A histidine on one of the target's helices marked the edge of the site, next to a hydrophobic patch and an exposed β-strand. The target was a universal stress protein from a Candidatus Bathyarchaeota archaeon, and the binder was a 64-residue miniprotein. All structures and binding outcomes here came from prediction, and none was measured.

Target sequence: MVNVSMSDGSCEGGRLNKILIPIADFYDKEKITHGLQVLSVFKNPLIVLFHIIEVPSRTQSLNTHPYEKQIAEHRRRIEAIAEWLREQDYEVKVKIALARSIVEGIVTEANTGNYDAVLMLKRRVRKGFLRIFQKSISEAVIRSVEPVVLISLVDLT

Starting binder: EEVEEEEEEEIDGGQGYPLFRFRIRTKGKKSIITTYYLAAKKKSSLKLLKKLMKKVKKLIKENQ

Co-folded model of the target and the binder:
Amino acid sequence: MVNVSMSDGSCEGGRLNKILIPIADFYDKEKITHGLQVLSVFKNPLIVLFHIIEVPSRTQSLNTHPYEKQIAEHRRRIEAIAEWLREQDYEVKVKIALARSIVEGIVTEANTGNYDAVLMLKRRVRKGFLRIFQKSISEAVIRSVEPVVLISLVDLT
Amino acid sequence: EEVEEEEEEEIDGGQGYPLFRFRIRTKGKKSIITTYYLAAKKKSSLKLLKKLMKKVKKLIKENQ
């Protein structure tokens, strides 16, 4: 996995808890707020909004140059979420990475980034392939990450 | 509008870690059901898992 972060700042001391929140291709502020209610168990949590740009084809190395425009576009969208959370007094950082798979990206970051927990925010979509795909990602993450995993799955009709 | 509560349930695995599932139907938003899954693989994480379980149960009550 190659880490590409356009807003990854230096770590600061004094933080008590660090929470990884993978952000996929959809978000709803109401659902994010709902899922974050459990964060009150943490003292001064640092939230890392983590987005993976998936690069399924393998090459000798991952190069960021072909993805610079895509990275910037994703960063802008996710930073808007981060700013909205900061307005609610959350400490938030945005991190973007390239990885061969979503699961690989989440597991590597969770296990190497000194996180206390992983909070996965899911929405249920229509049945079929997407539901099965989302379940398999969640199960693989739970099986492989060392921090506590919390999954908030919201059903919309 | 009723909130449907589901007690904690240890779901399968049993392969060295607890996994729990909680379901809430949020009052006032009839078409929204929230399910929480909580898992911890390490013994050092069990205390945090219990705190999270307690918070989720509290959220269930508050969304009545």

In the starting model, the binder's second strand paired with the target's strand through backbone hydrogen bonds to Val149, Ile151, Leu153 and Asp155. The binder's second helix lay against the target's Gln37, Val38, Val41 and Phe42, close to that histidine, His34. Each variant was made from the best design up to that point, called the parent, and compared with it. All edits were in the binder.

Ile33Lys changed a residue in the pairing strand whose backbone was hydrogen-bonded to the target's Asp155. The edit improved predicted affinity and was carried forward. The lysine only grazed the target's Leu153, Val154 and Asp155, so the contacts did not explain the gain. A positive charge may suit the neighbourhood of an aspartate, although no salt bridge appeared.

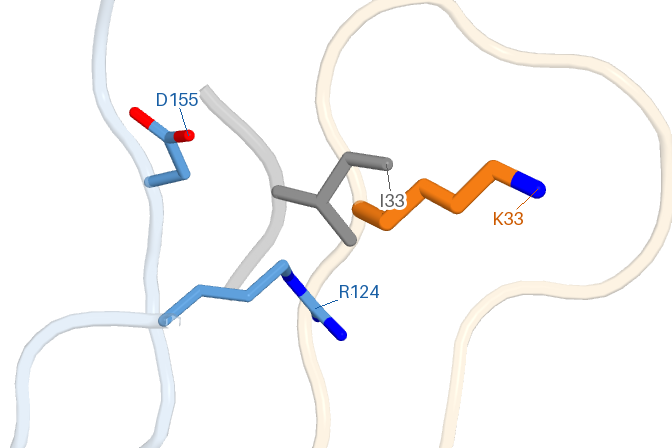
Ile33Lys near the target's Arg124 and Asp155, with the old side chain in gray, the new one in orange and target residues in blue. Here and below, any dashes link polar atoms that lie close in one sampled model; the text goes by what most predictions agree on, which may be fewer bonds.

Tyr36Phe removed the hydroxyl from a strand residue that rested on the target's Leu150 and Ser152. Engineered into the parent, it loosened predicted binding. The ring kept those neighbours and reached the target's Val38, while the binder's Lys41 traded its hydrogen bond to the backbone of target Arg143 for a salt bridge with Glu146. The hydroxyl may have suited this partly polar spot, having bonded to the target's His34 in the starting model.

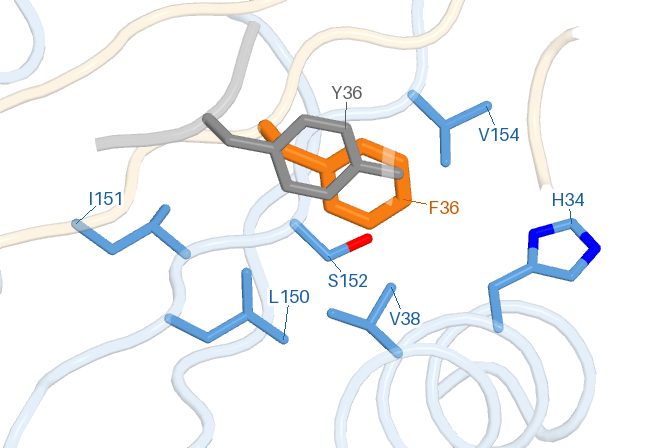
Tyr36Phe among the target's His34, Val38, Leu150, Ile151, Ser152 and Val154.

Arg21His replaced an arginine in the first strand that formed a salt bridge with the target's Glu139 and also lay near the like-charged Arg143. Binding-wise, the variant was predicted to be impaired. Histidine, shorter and mostly neutral, made no lasting contact with the target. The salt bridge had probably been worth more than the nearby repulsion cost.

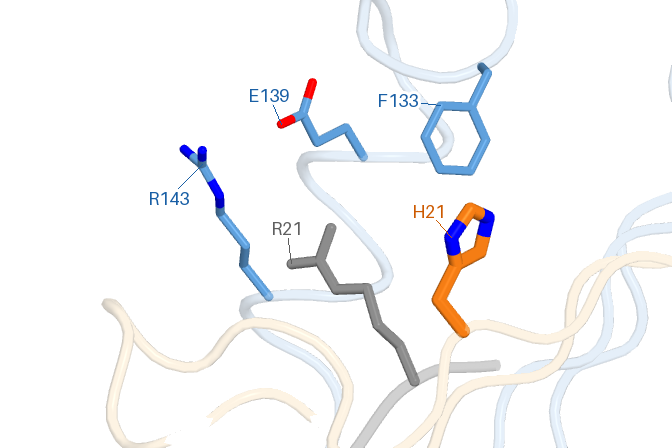
Arg21His with the target's Phe133, Glu139 and Arg143.

Lys41His and Lys55Gln came together. Lys41, in a loop, lay against the target's Arg143 and bonded to its backbone. Lys55, in the second helix, covered the target's Val38 and Val41 and bonded to Ser40. With this pair, modelled binding got worse. Gln55 preserved the lysine's contacts, but His41 lost its hydrogen bond and only brushed the target. That made position 41 the likelier cause, though the edits were not separated.

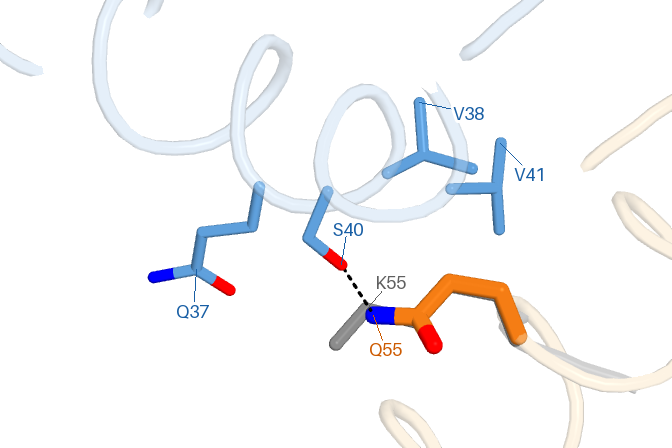
Lys55Gln beside the target's Gln37, Val38, Ser40 and Val41.

Arg21Ala and Leu52Asn altered the partner of the target's Glu139 and a helix leucine seated on the target's Val41 and Phe42. The predicted effect on the binder's hold was a much looser one, and no reliable bound arrangement emerged. Losing a salt bridge and putting an amide against hydrophobic side chains could both have hurt.

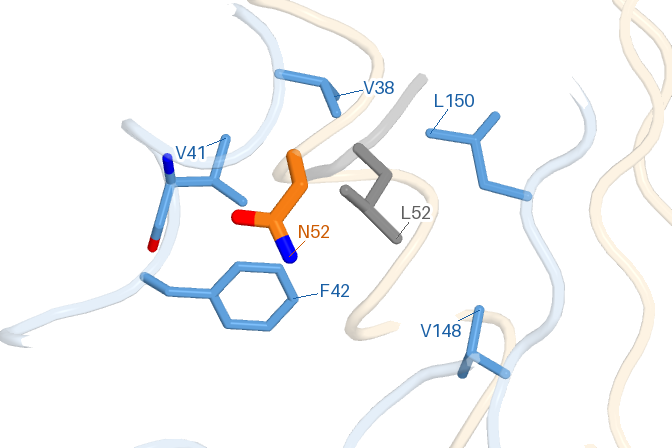
Leu52Asn overlaid on the parent's pose, with the target's Val38, Val41, Phe42, Val148 and Leu150.

Leu52Gln changed that leucine alone, at its seat on the target's Val41 and Phe42. It greatly weakened predicted affinity. The model again could not place the binder with confidence, so a polar substitution here was enough by itself. An amide facing this patch would probably give up water without finding hydrogen-bond partners in return.

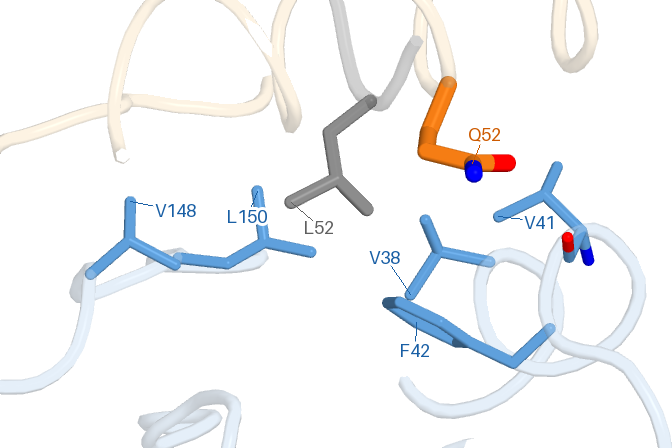
Leu52Gln with the target's Val38, Val41, Phe42, Val148 and Leu150.

Ser45Arg lengthened a residue of the second helix that had only skimmed the target's Val148. Built into the parent, it tightened predicted binding and was kept. The arginine lay along Val148, formed salt bridges with the target's Asp116 and Glu146, and bonded to the backbone of Tyr115. The binder's Leu48 also gained contact with Asp116. A long cationic side chain apparently reached acidic loops that serine could not.

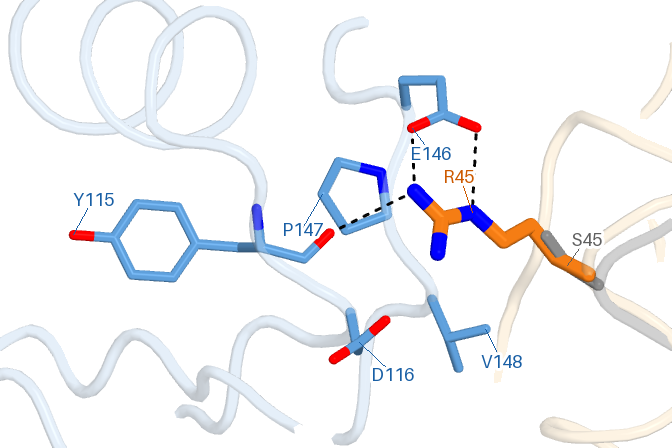
Ser45Arg among the target's Tyr115, Asp116, Glu146, Pro147 and Val148.

Leu59Met changed a residue farther along that helix, in contact with the target's Gln37 and Val38. In predicted binding, the variant was impaired. Methionine touched the same residues, and the binder's Leu49 gained contact with the target's Val148, so the contacts offered no clear cause. The more flexible side chain may have been costlier to hold in place.

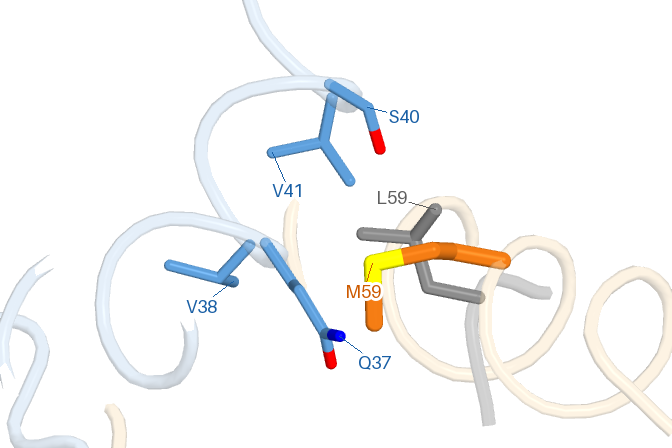
Leu59Met with the target's Gln37, Val38, Ser40 and Val41, the old binder overlaid on the new pose.

Lys54Glu reversed the charge of a helix residue that had no persistent contact with the target. Here, computed binding got worse. The glutamate made no steady contact either, and the only difference was that the binder's Thr34 gained packing and a hydrogen bond with the target's His34. The interface contacts did not account for the result.

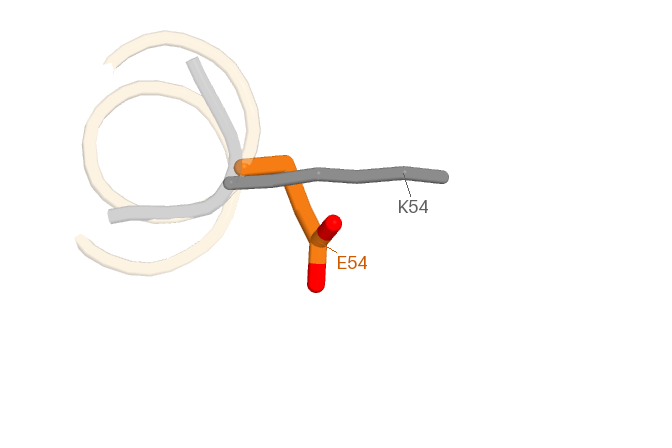
Lys54Glu, with no target residue near enough to be drawn.

Leu38Ile and Lys55Ala combined an edit at a strand leucine resting on the target's Leu150 with one at the lysine spanning the target's Val38, Ser40 and Val41. The binder's predicted hold became looser. Ile38 still met Leu150, whereas Ala55 retained only Val41, and the binder's Val56 picked up contact with the target's Val38. The lost reach at position 55 was a plausible cause, but the isoleucine could also have contributed.

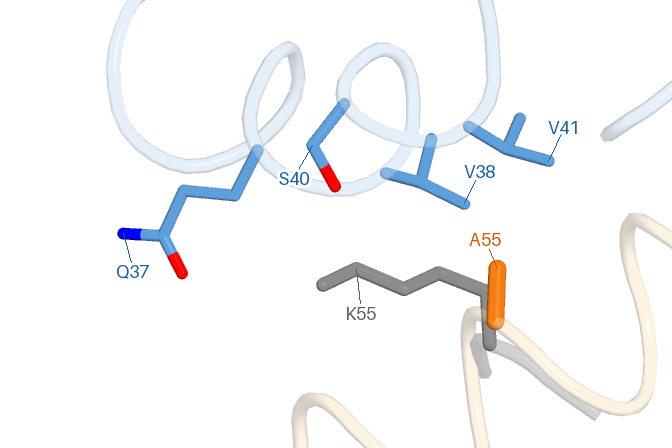
Lys55Ala beside the target's Gln37, Val38, Ser40 and Val41.

Thr35Tyr replaced a strand residue that was hydrogen-bonded to the target's Arg124 and paired through its backbone with Leu153. The edit weakened predicted affinity. Tyrosine kept the backbone pairing and leaned on Leu153, but the bond to Arg124 disappeared. The added packing apparently did not make up for a small, well-placed hydroxyl.

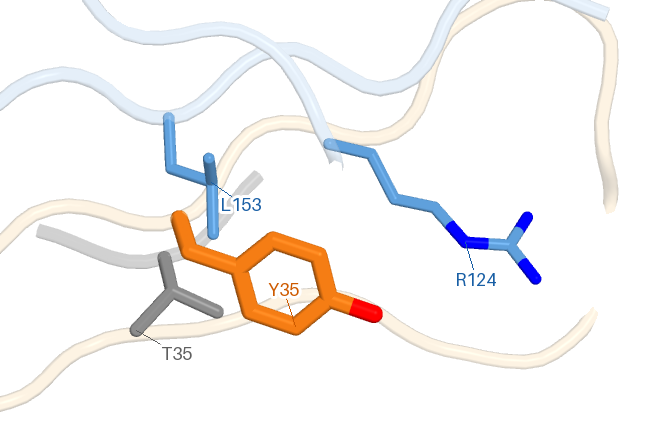
Thr35Tyr with the target's Arg124 and Leu153.

Leu52Tyr put an aromatic ring in place of the leucine on the target's Val41 and Phe42. Introduced into the parent, it loosened modelled binding. Tyrosine kept Phe42 but lost Val41. The binder's Lys41 and Arg45 also lost their bonds to the target's backbone, and Arg45 its salt bridge with Asp116, despite new contacts elsewhere. The ring probably preserved some hydrophobic contact while shifting the binder's fit.

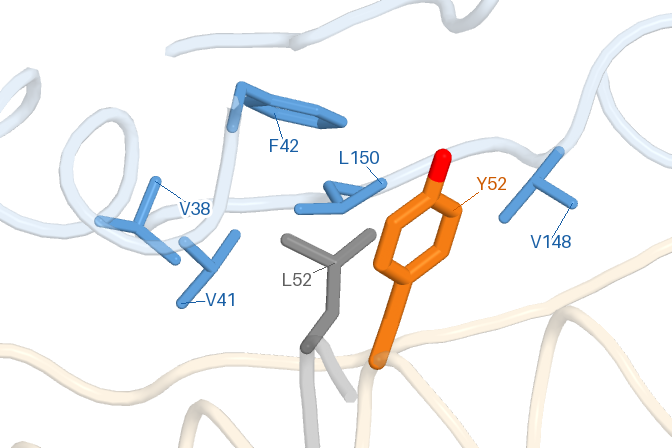
Leu52Tyr with the target's Val38, Val41, Phe42, Val148 and Leu150.

Lys41Leu changed only the loop lysine that lay against the target's Arg143 and bonded to its backbone. Binding-wise, this variant was expected to be impaired. Leucine made just glancing contact with the target's Ile142 through Val145. Like histidine before it, it failed to keep the hydrogen bond, suggesting that the position needed both length and a donor at the tip.

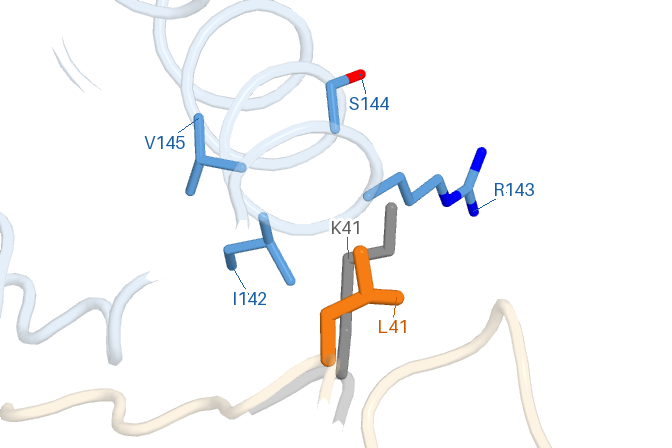
Lys41Leu alongside the target's Ile142, Arg143, Ser144 and Val145.

Leu19Tyr and Leu52Gly changed a loop leucine touching the target's Ile142 and the helix leucine on the target's Val41 and Phe42. With these edits, predicted binding got far worse, leaving no dependable model of the complex. Glycine removes the hydrophobic side chain and tends to destabilize helices, which fitted the sensitivity already seen at position 52. The share due to Leu19Tyr remained unknown.

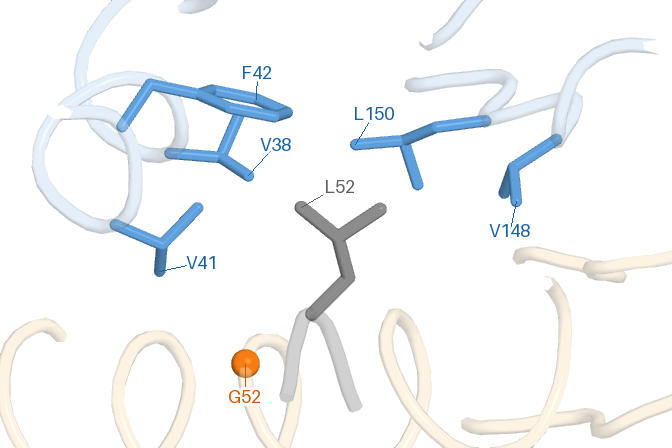
Leu52Gly overlaid on the parent's pose, with the target's Val38, Val41, Phe42, Val148 and Leu150.

Lys55Arg kept the positive charge on the residue that covered the target's Val38 and Val41 and bonded to Ser40. The computed effect was a looser hold. Arginine reproduced all those contacts, but the binder's Arg21 lost its salt bridge with the target's Glu139. The bulkier tip may have nudged the binder, though nothing local explained the result.

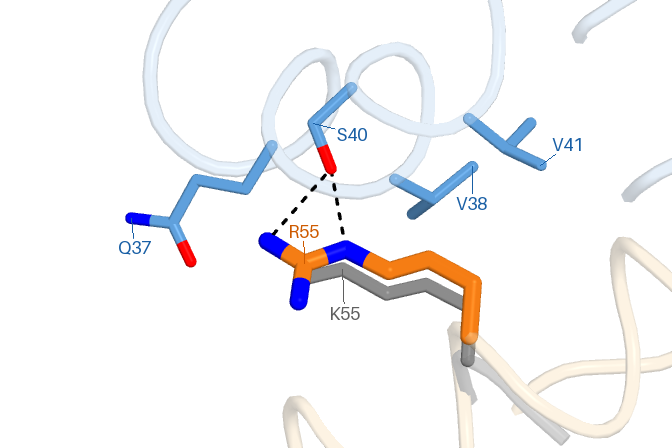
Lys55Arg beside the target's Gln37, Val38, Ser40 and Val41.

Ala40Phe and Arg45Tyr introduced aromatic rings near the target's Val148. Ala40, in the pairing strand, had scarcely reached that valine, while Arg45 lay on it and engaged the target's Tyr115, Asp116 and Glu146. The pair sharply weakened predicted affinity, and the binder's position became uncertain. Tyrosine could not supply the salt bridges, and phenylalanine may have crowded the interface, but neither edit was tested alone.

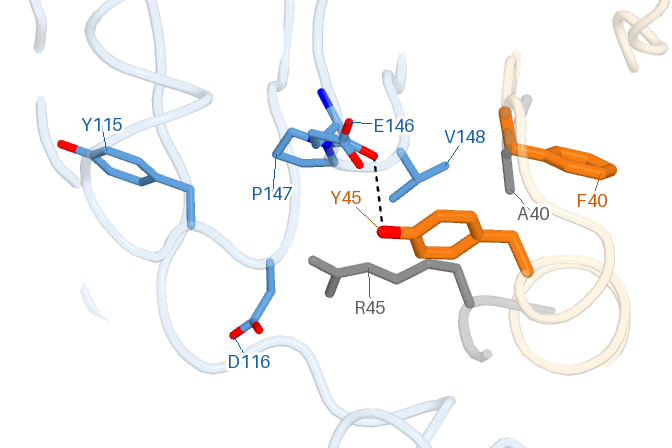
Arg45Tyr and Ala40Phe with the target's Tyr115, Asp116, Glu146, Pro147 and Val148.

Lys33Tyr returned to the strand position whose backbone, in the current parent, bonded to the target's Asp155. Engineered into the parent, the edit loosened predicted binding. Tyrosine kept that bond and added packing against the aspartate. Since lysine outdid both isoleucine and tyrosine, charge or solubility seemed to matter more here than contact area.

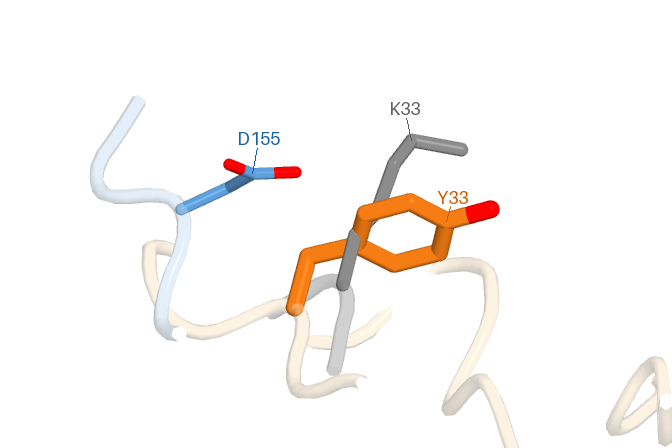
Lys33Tyr next to the target's Asp155.

Lys55Ile placed a branched hydrophobic residue where lysine had spanned the target's Val38, Ser40 and Val41. Predicted binding was severely impaired. Isoleucine held only Val41, and the binder's Lys41 no longer packed against the target's Arg143. Alanine had lost the same local contacts in a milder setback, so the extra cost may have come from β-branching, which suits a helix less well.

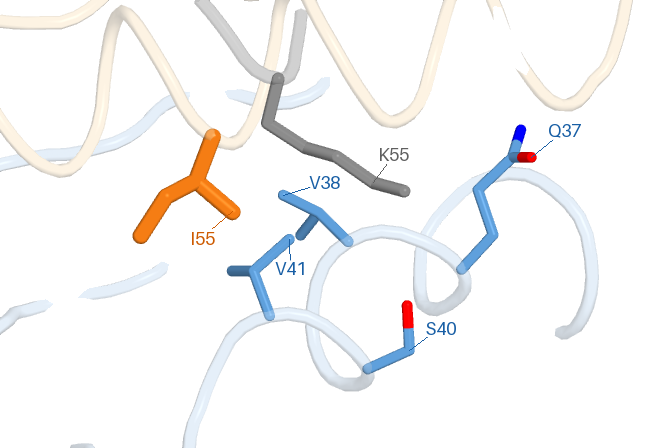
Lys55Ile beside the target's Gln37, Val38, Ser40 and Val41.

Lys42Trp and Leu49Phe changed a loop lysine resting on the target's Glu146 and a helix leucine in faint contact with Val148. With this pair, predicted binding got better, and both edits were retained. Trp42 lay against Glu146, and Phe49 still only grazed Val148. The binder's Arg45 exchanged its salt bridges for a hydrogen bond to the backbone of Glu146, and its Thr34 bonded to the target's His34. The broad indole may have covered the target's loop better, but the contacts gave no clear explanation, and neither edit could be credited alone.

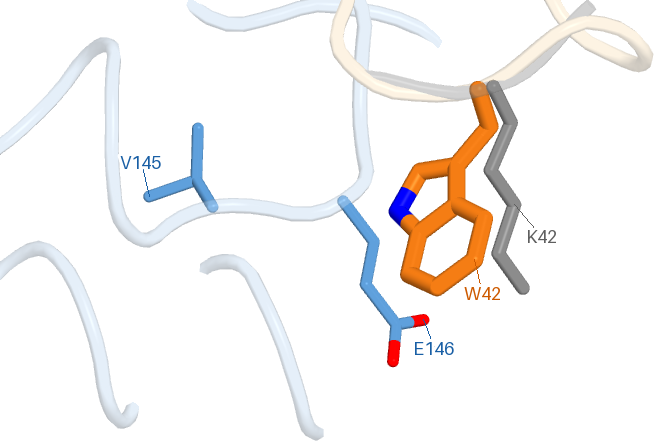
Lys42Trp with the target's Val145 and Glu146.

That variant was the best design overall, carrying Ile33Lys, Lys42Trp, Ser45Arg and Leu49Phe. It was predicted to bind far better than the starting design, and its interface was modelled with confidence.

Final binder: EEVEEEEEEEIDGGQGYPLFRFRIRTKGKKSIKTTYYLAAKWKSRLKLFKKLMKKVKKLIKENQ

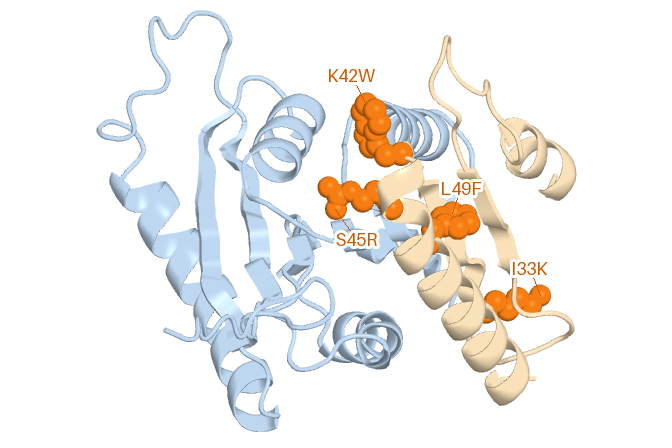
The whole final complex, with the target in pale blue, the binder in pale orange and side chains that differ from the start as orange spheres.

The predictions favored a binder that paired with the target's strand from Val149 to Asp155 through binder positions 33, 35, 37 and 39. Along that strand they preferred lysine at 33 near the target's Asp155, threonine at 35 near Arg124, and tyrosine at 36 over Leu150 and Ser152. On the binder's helix, they favored leucine at 52 and 59 against the target's hydrophobic patch, and lysine at 55, with its long stem across Val38 and Val41 and a hydrogen bond to Ser40. Leu52 was especially sensitive, even though it was not among the final model's steady contacts.

Around the rim, the predictions favored long, positive side chains: Arg21 for the target's Glu139, Lys41 for the backbone of Arg143, and Arg45 for the loops bearing Tyr115 and Glu146, where its backbone hydrogen bonds remained after the salt bridges had gone. Aromatic residues at 42 and 49 were favored as a pair. The changes most strongly disfavored on their own were a polar amide at 52 and isoleucine at 55. The predictions also argued against an acid at 54, and against giving up a polar side chain's hydrogen bond for extra hydrophobic bulk.